User: The target is shikimate kinase from Psychrobacter arcticus, and the binder is a 65-residue minibinder.

Target sequence: MVEELPSVFLVGPMGAGKTTIGRLLAKQLGRTFVDSDWYVESQTGADIAWIFDKEGEAGFRERETRAIDELTQQPQIVLATGGGAVMAAENREFLKQRGIVIYLNAPVDVQMARTAKDKSRPLLQQPNPRKILQGLYSARDPLYRQVAHIIMPTGHTYPRHMVNQLLQQLNSFCASTSVVSEPEKD

Starting binder: SDELEKLIKSLKAQARFLRRIIRIIKKNGDVKNPAVRRIIRRLKEMLMILMQELMELEEYEKAQQ

Modelled complex:
Amino acid sequence: MVEELPSVFLVGPMGAGKTTIGRLLAKQLGRTFVDSDWYVESQTGADIAWIFDKEGEAGFRERETRAIDELTQQPQIVLATGGGAVMAAENREFLKQRGIVIYLNAPVDVQMARTAKDKSRPLLQQPNPRKILQGLYSARDPLYRQVAHIIMPTGHTYPRHMVNQLLQQLNSFCASTSVVSEPEKD
Amino acid sequence: SDELEKLIKSLKAQARFLRRIIRIIKKNGDVKNPAVRRIIRRLKEMLMILMQELMELEEYEKAQQ
């Protein structure tokens, strides 16, 4: 008897490891890995920079919501979402209701520890990147928590170890059938 | 701030430049050549990271209003 694990959705800030963890997790589950930002480009035939230039951030956000709506309806995927996807209420609803959401939580201190080695992020090369990172974290962390079924701290664990921990939690989540009802929140 | 606005402007210019480079390579290069495809992929990855960063900076800037 093969249990059918719901699709898995990764949320979290840029640099939290969504792509690395997502690809490894998908490989271990024998499933397809999809990145929503790259999906937008594949579906439109236009790069995100073109969309932003012609239609602004709002144009990209509309396409992001359509991509998430489409992708979250697909079975048997591991989806990495953009860091800002949770800012839209529709996206939060799609993610929370259609699969298992994993929040890869990289607090500001963890993000700052990567500054010396991550030359690819211009924001991290600013004189005071902590203020910017903290502002983004404060705005997004509550929203990530609203949709998350699993919260995984990042920063001190190798990717393979994190994936093993996630596999164990996913397995427990799906095996728990008898008392799992939507608990009253409050 | 003036520094954040200058960074955003610079990143937008870099994005336009990367897009132009990709376009030139696609027009003049043998896109079936695996080495050329790898170069294009790397440039597209750089552009994606740059655009993600730009969106975060603009989100932060709007929150300062």

What is the site like?

Model: It spans an acidic, aromatic stretch of the target from D37 to F60, a loop around R121 and P122, and a helix carrying I132, L136 and R140. The binder meets it mainly through helix 2, with help from helix 1. Every structure, gain, loss and tie here is computed, not measured. Each trial edits the best binder so far, called the parent.

User: The first trial makes L11→F, E56→L and L57→Y. L11 touches the target's P122, E56 pairs with R121 and R140, and L57 rests on L123 and I132. What happens?

Model: The edits are predicted to destabilize the complex greatly. L56 keeps only the target's L136, Y57 only I132, and F11 hardly reaches the surface. Losing the acid beside the arginines is a likely cost.

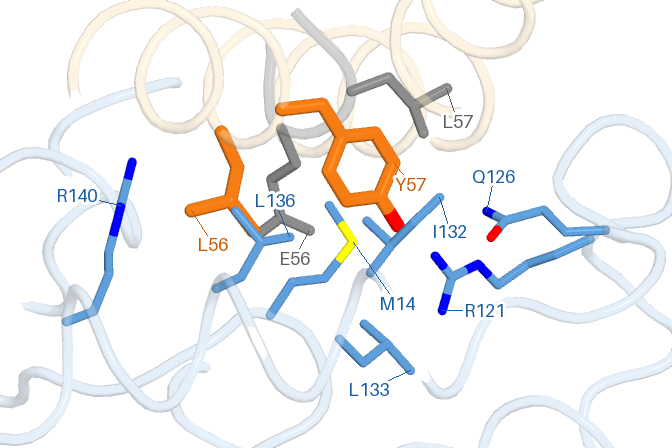
E56→L and L57→Y near the target's R121, I132, L136 and R140, with old side chains gray, new ones orange and target residues blue. Throughout, dashed lines are the polar contacts of just the one model drawn; the discussion ignores those that don't recur across predictions.

User: What about L11→G, L54→F and Y60→R? L11 meets the target's P122, L54 has no regular partner, and Y60 lies on I132 and G135.

Model: A large destabilization is predicted, with no reliable placement of the binder. Glycine may weaken helix 1, and arginine may suit the nonpolar patch poorly.

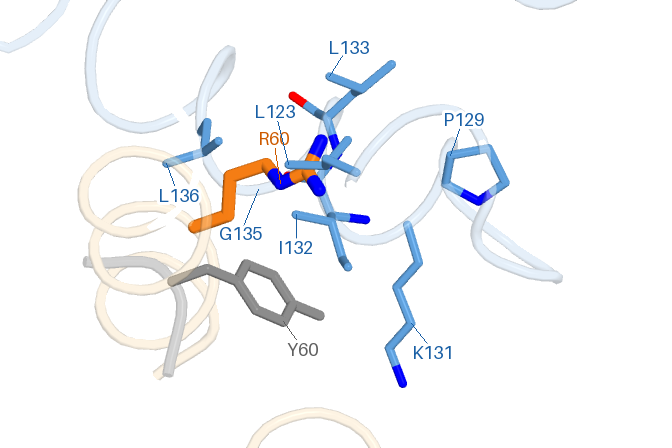
Y60→R, laid onto the parent's pose, near the target's K131, I132 and G135.

User: And M48→E, Q52→L and E53→P? M48 nestles among the target's D37, W38, E41 and I48, Q52 hydrogen-bonds to D37, and E53 pairs with R121.

Model: These are predicted to destabilize the complex severely, leaving its geometry uncertain. Plausibly, glutamate repels the target's acids while proline disrupts helix 2.

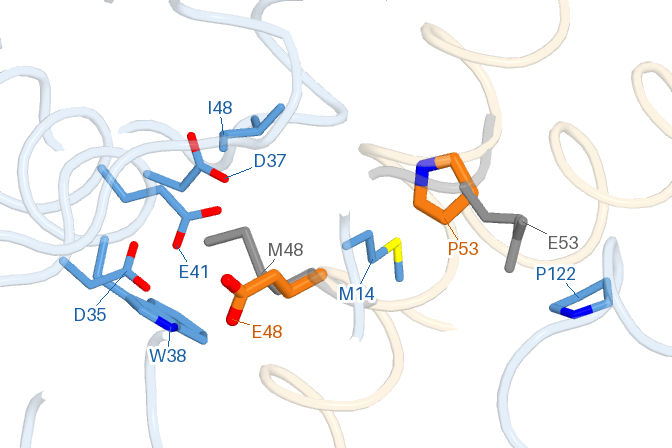
M48→E and E53→P, overlaid on the parent's pose, near the target's D37, W38, E41 and P122.

User: Next come L7→I, R19→K and M48→K. L7 touches the target's Q126, R19 pairs with D47 and lies on A49 and W50, and M48 sits by W38 and I48.

Model: The complex is predicted to be destabilized. I7 keeps the target's Q126, while K19 switches to its D53 and K48 pairs with E41. Those salt bridges apparently fail to repay the lost packing.

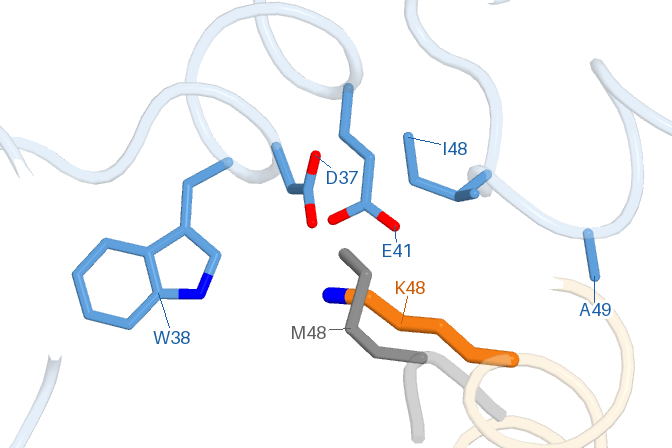
M48→K beside the target's D37, W38, E41 and I48.

User: How do E53→A, E56→W and E59→D fare? E53 pairs with the target's R121, E56 with R121 and R140, and E59 with R140.

Model: The prediction is strong destabilization, and no dependable pose emerges. Removing or shortening the acids facing those arginines may be responsible.

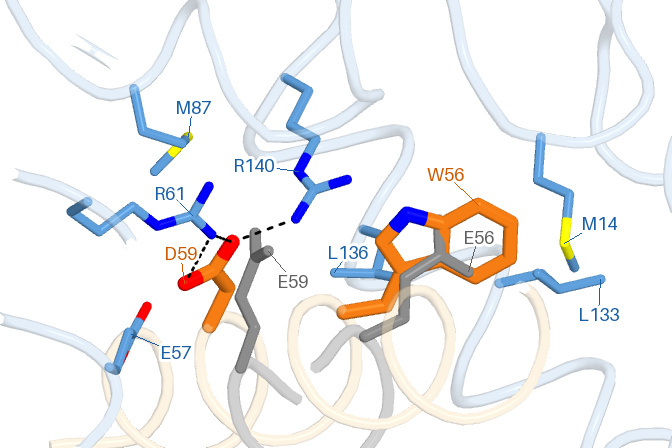
E56→W and E59→D near the target's M14, L136 and R140.

User: Consider K12→I, K44→R and E53→D. K12 has no lasting contact, K44 leans on the target's W38, and E53 meets R121, P122 and L123.

Model: This set is predicted to stabilize the complex and becomes the parent. R44 keeps the target's W38 and adds a salt bridge to E41. Binder D53 retains R121 and hydrogen-bonds to the L123 backbone, while binder R16 pairs with the target's D53. I12 makes no steady contact. The added polar links probably help, though no edit is isolated.

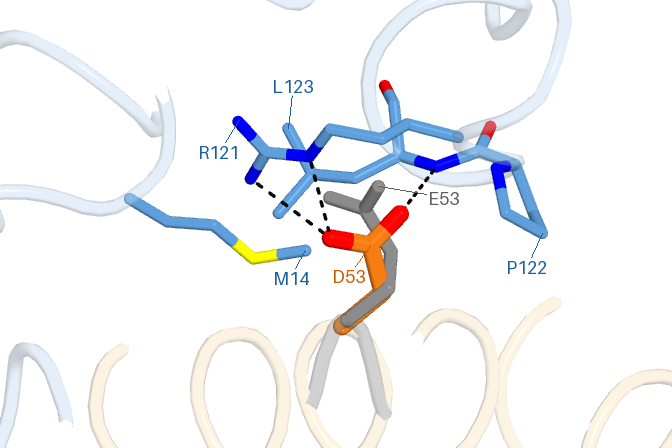
E53→D beside the target's R121, P122 and L123.

User: Now R44→F, D53→N and Y60→M. R44 holds the target's W38 and E41, D53 holds R121 and L123, and Y60 covers K131, I132, G135 and L136.

Model: They are predicted to destabilize it heavily. F44 leaves the target's W38, N53 hydrogen-bonds to R121, and M60 keeps only I132. Lost charge pairing and thinner coverage could both matter.

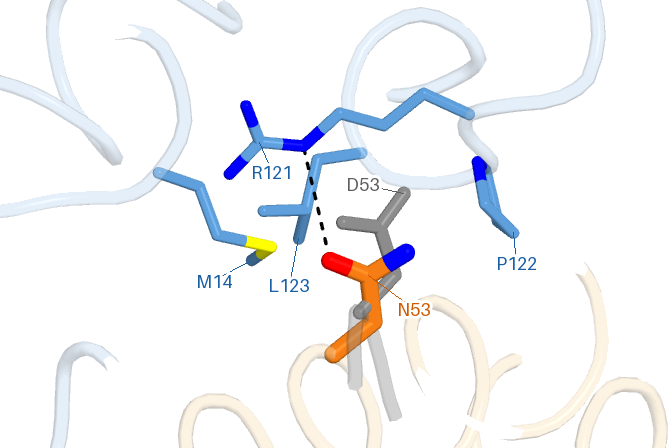
D53→N beside the target's R121, P122 and L123.

User: What of R16→L, L47→Y and E59→D? R16 pairs with the target's D53, L47 touches D47 and A49, and E59 reaches M87, L136 and R140.

Model: Destabilization is predicted, despite L16 settling on the target's A49, W50 and D53, and Y47 hydrogen-bonding to the A49 backbone. D59 pairs with R61 and R140, but gives up its packing and approaches the target's E57, where repulsion may hurt.

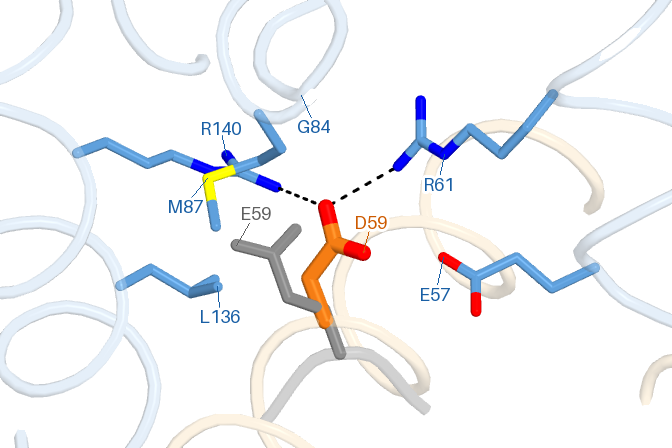
E59→D among the target's E57, R61, M87 and R140.

User: Then D53→I, E59→Q and K62→T? These binder residues form salt bridges with the target's R121, R140 and E57, respectively.

Model: The complex is predicted to be greatly destabilized, and the binder cannot be placed with confidence. Removing all those charges together is a plausible cause.

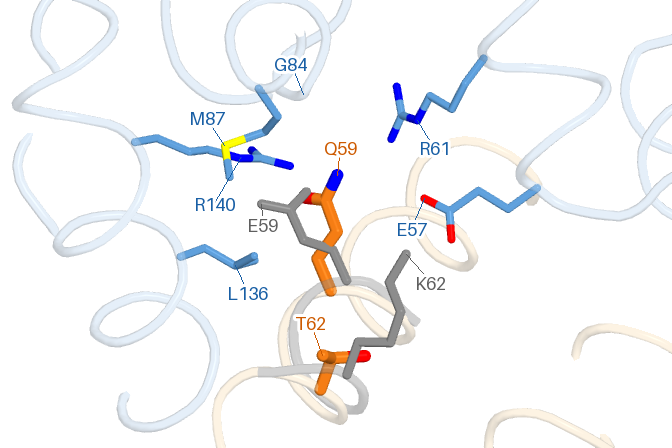
E59→Q and K62→T, laid onto the parent's pose, near the target's E57 and R140.

User: Suppose the same residues, paired with the target's R121, R140 and E57, become D53→P, E59→D and K62→R?

Model: That is predicted to destabilize the complex sharply, again without a trustworthy pose. Positions 59 and 62 keep their charges, so suspicion falls on proline within the helix, although D59 may contribute.

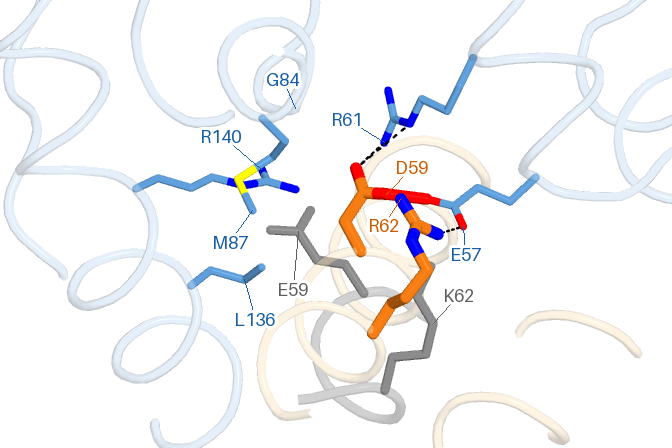
E59→D and K62→R near the target's E57, R61 and R140.

User: Take R19→Q, L54→N and E56→W. R19 meets the target's D47, A49 and W50, L54 now touches F52, and E56 pairs with R121 and R140.

Model: Major destabilization is predicted. W56 lies against the target's M14, L123, L136 and R140, Q19 shifts toward A46, and N54 only grazes F52. Bulk seems a poor substitute for the lost salt bridges.

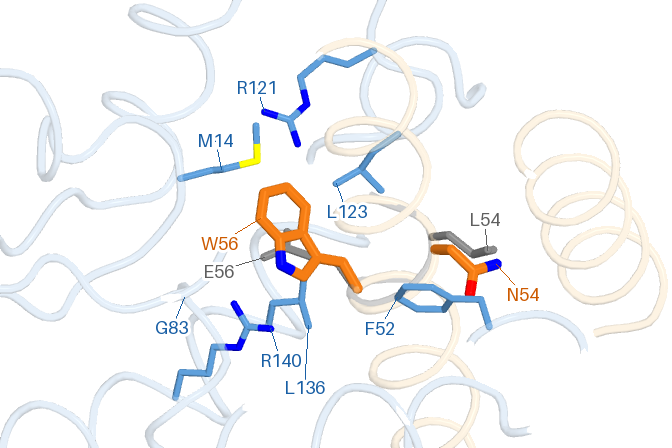
E56→W and L54→N near the target's F52, R121, L136 and R140.

User: How about Q52→R, M55→F and E56→D? Q52 hydrogen-bonds to the target's D37, M55 touches F52 and F60, and E56 pairs with R121 and R140.

Model: Together they are predicted to stabilize the complex, giving a new parent. R52 pairs with the target's D35 and D37, and F55 fits among I48, F52, E57 and F60. D56 releases R121 but keeps R140 and L136. Charge matching and fuller aromatic packing are likely contributors.

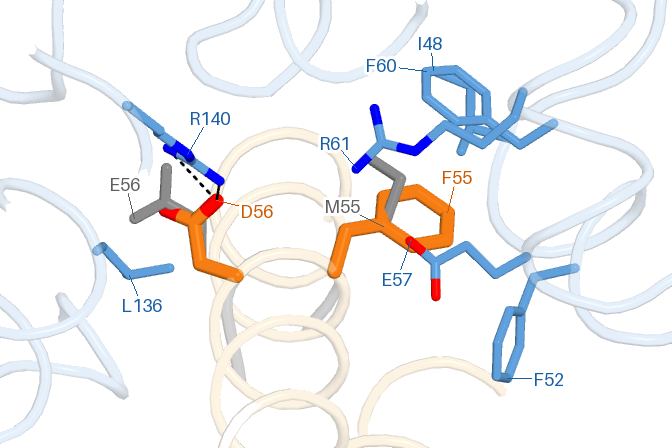
M55→F and E56→D near the target's I48, F52, F60 and R140.

User: Next are L50→F, F55→Y and Y60→L. L50 just brushes the target's P122, F55 sits among I48, F52, E57 and F60, and Y60 covers I132 and G135.

Model: These are predicted to destabilize the complex substantially. F50 reaches the target's P122 and L60 keeps its neighbors, but Y55 loses I48, as does binder M48. The added hydroxyl may fit that pocket poorly.

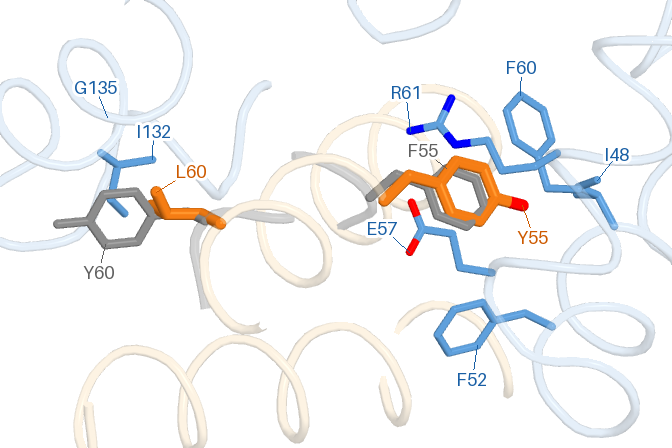
F55→Y and Y60→L near the target's I48, F52, F60 and I132.

User: And R52→Q, D53→N and E59→V? R52 pairs with the target's D35 and D37, D53 with R121, and E59 with R140 while touching M87 and L136.

Model: Predicted stability is essentially unchanged, so the parent stays. Q52 and N53 hydrogen-bond to the target's D37 and R121, and V59 keeps M87 and L136. These salt bridges appear dispensable when hydrogen bonds and packing remain, which also softens the case against N53 earlier.

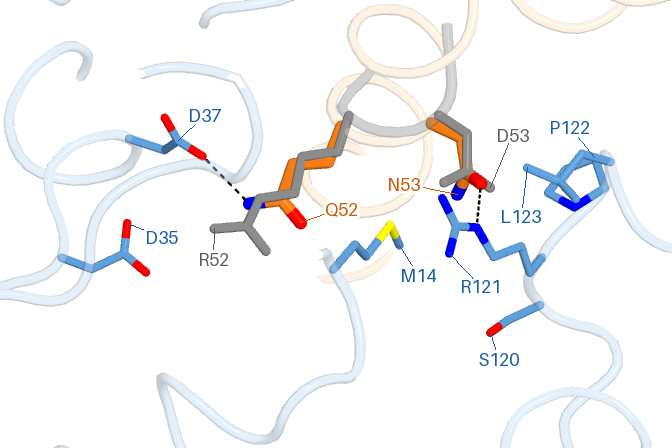
D53→N and R52→Q near the target's D35, D37, R121 and P122.

User: What follows from R19→P, L47→N and Y60→F? R19 and L47 both touch the target's D47 and A49, R19 also reaches W50, and Y60 covers I132 and G135.

Model: A steep destabilization is predicted. P19 merely touches the target's D47, N47 scarcely makes contact, and F60 keeps its patch and adds K131. Lost packing and a proline in helix 1 are the likelier causes.

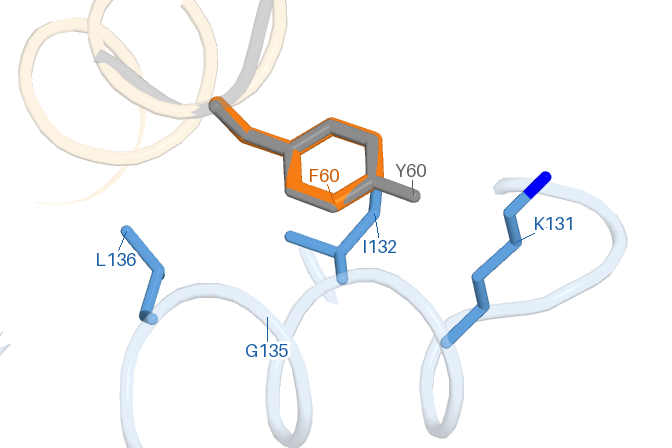
Y60→F beside the target's K131, I132 and G135.

User: Now L4→I, A15→G and M48→R. L4 has no regular partner, A15 grazes the target's A49, and M48 sits among D37, W38, E41 and I48.

Model: The complex is predicted to be strongly destabilized. I4 reaches the target's I132, G15 has no steady contact, and R48 offers only a salt bridge to E41. Binder R44 also loses W38. As with lysine, charge seems unable to replace methionine's packing.

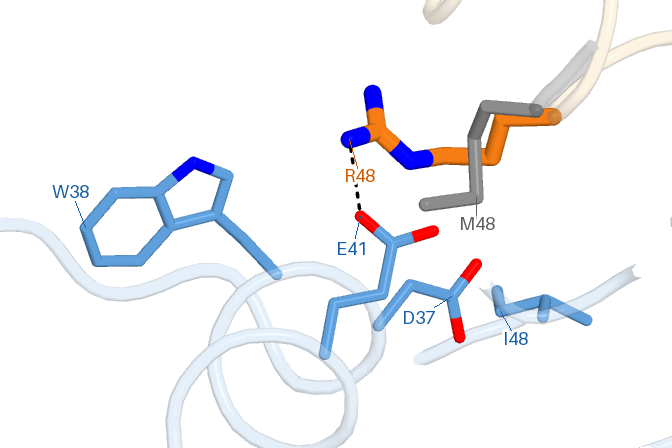
M48→R beside the target's D37, W38, E41 and I48.

User: What about M48→F, M51→L and Y60→F? M48 touches the target's D37, W38, E41 and I48, M51 touches I48, A49 and F52, and Y60 covers I132 and G135.

Model: This combination is predicted to destabilize it greatly. F48 trades the target's W38 and I48 for V40 and F60, L51 keeps only I48, and binder F60 holds its patch. Flexible methionines may follow this surface better than a ring or a branched chain.

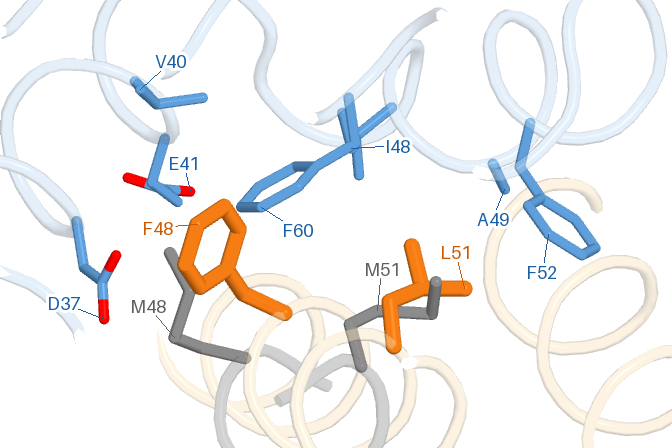
M48→F and M51→L near the target's D37, E41, I48 and F52.

User: Consider E5→D, L11→T and E58→L. E5 has no steady contact, L11 touches the target's P122, and E58 lies on F52, close to E57.

Model: They are predicted to stabilize the complex and are carried forward. L58 rests on the target's F52 and E57, probably helping by removing repulsion between acids. D5 remains unengaged and T11 only brushes P122, which binder L7 and Q14 now touch. Binder D53 loses some packing and its hydrogen bond to L123, so that bond appears optional.

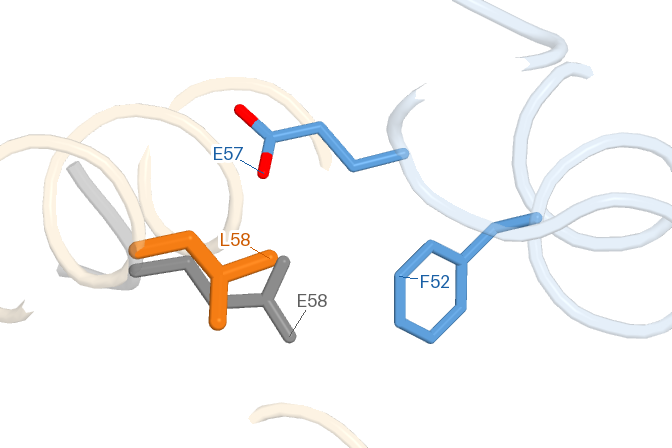
E58→L beside the target's F52 and E57.

User: Which design is best overall?

Model: This last one, predicted to form a much more stable complex than the start, with a confidently modelled interface. It carries E5→D, L11→T, K12→I, K44→R, Q52→R, E53→D, M55→F, E56→D and E58→L.

Final binder: SDELDKLIKSTIAQARFLRRIIRIIKKNGDVKNPAVRRIIRRLREMLMILMRDLFDLLEYEKAQQ

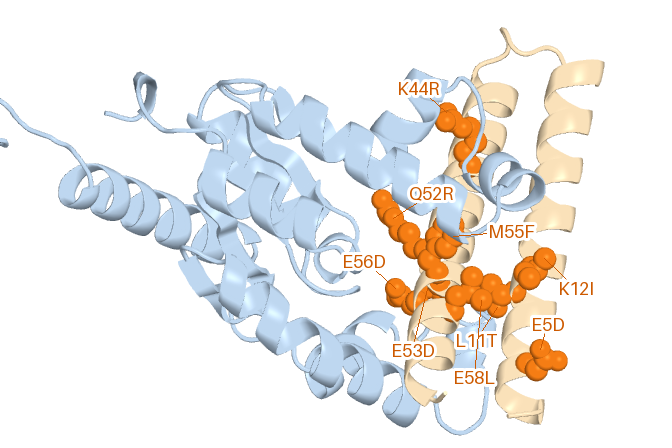
The whole final complex, with the target pale blue, the binder pale orange and side chains that differ from the start as orange spheres.

User: What does this target want from a binder?

Model: Edits come in groups, so single preferences are inferences. The predictions favor a nonpolar core on helix 2: L47, M48, M51, F55 and L58, spread over the target's W38, I48, A49, F52 and F60. Binder L57 and Y60 cover the target's I132, and every set replacing M48 or Y60 fares worse.

Around that core, they favor binder arginines at 19 and 44 facing the target's D47 and E41, and an acid at 56 facing R140. Binder positions 52 and 53 accept charged or hydrogen-bonding partners for the target's D37 and R121, while 59 accepts glutamate or valine against M87 and L136.

They disfavor proline or glycine in the binder's helices, charge at 48, tryptophan at 56, and acids crowding the target's E57.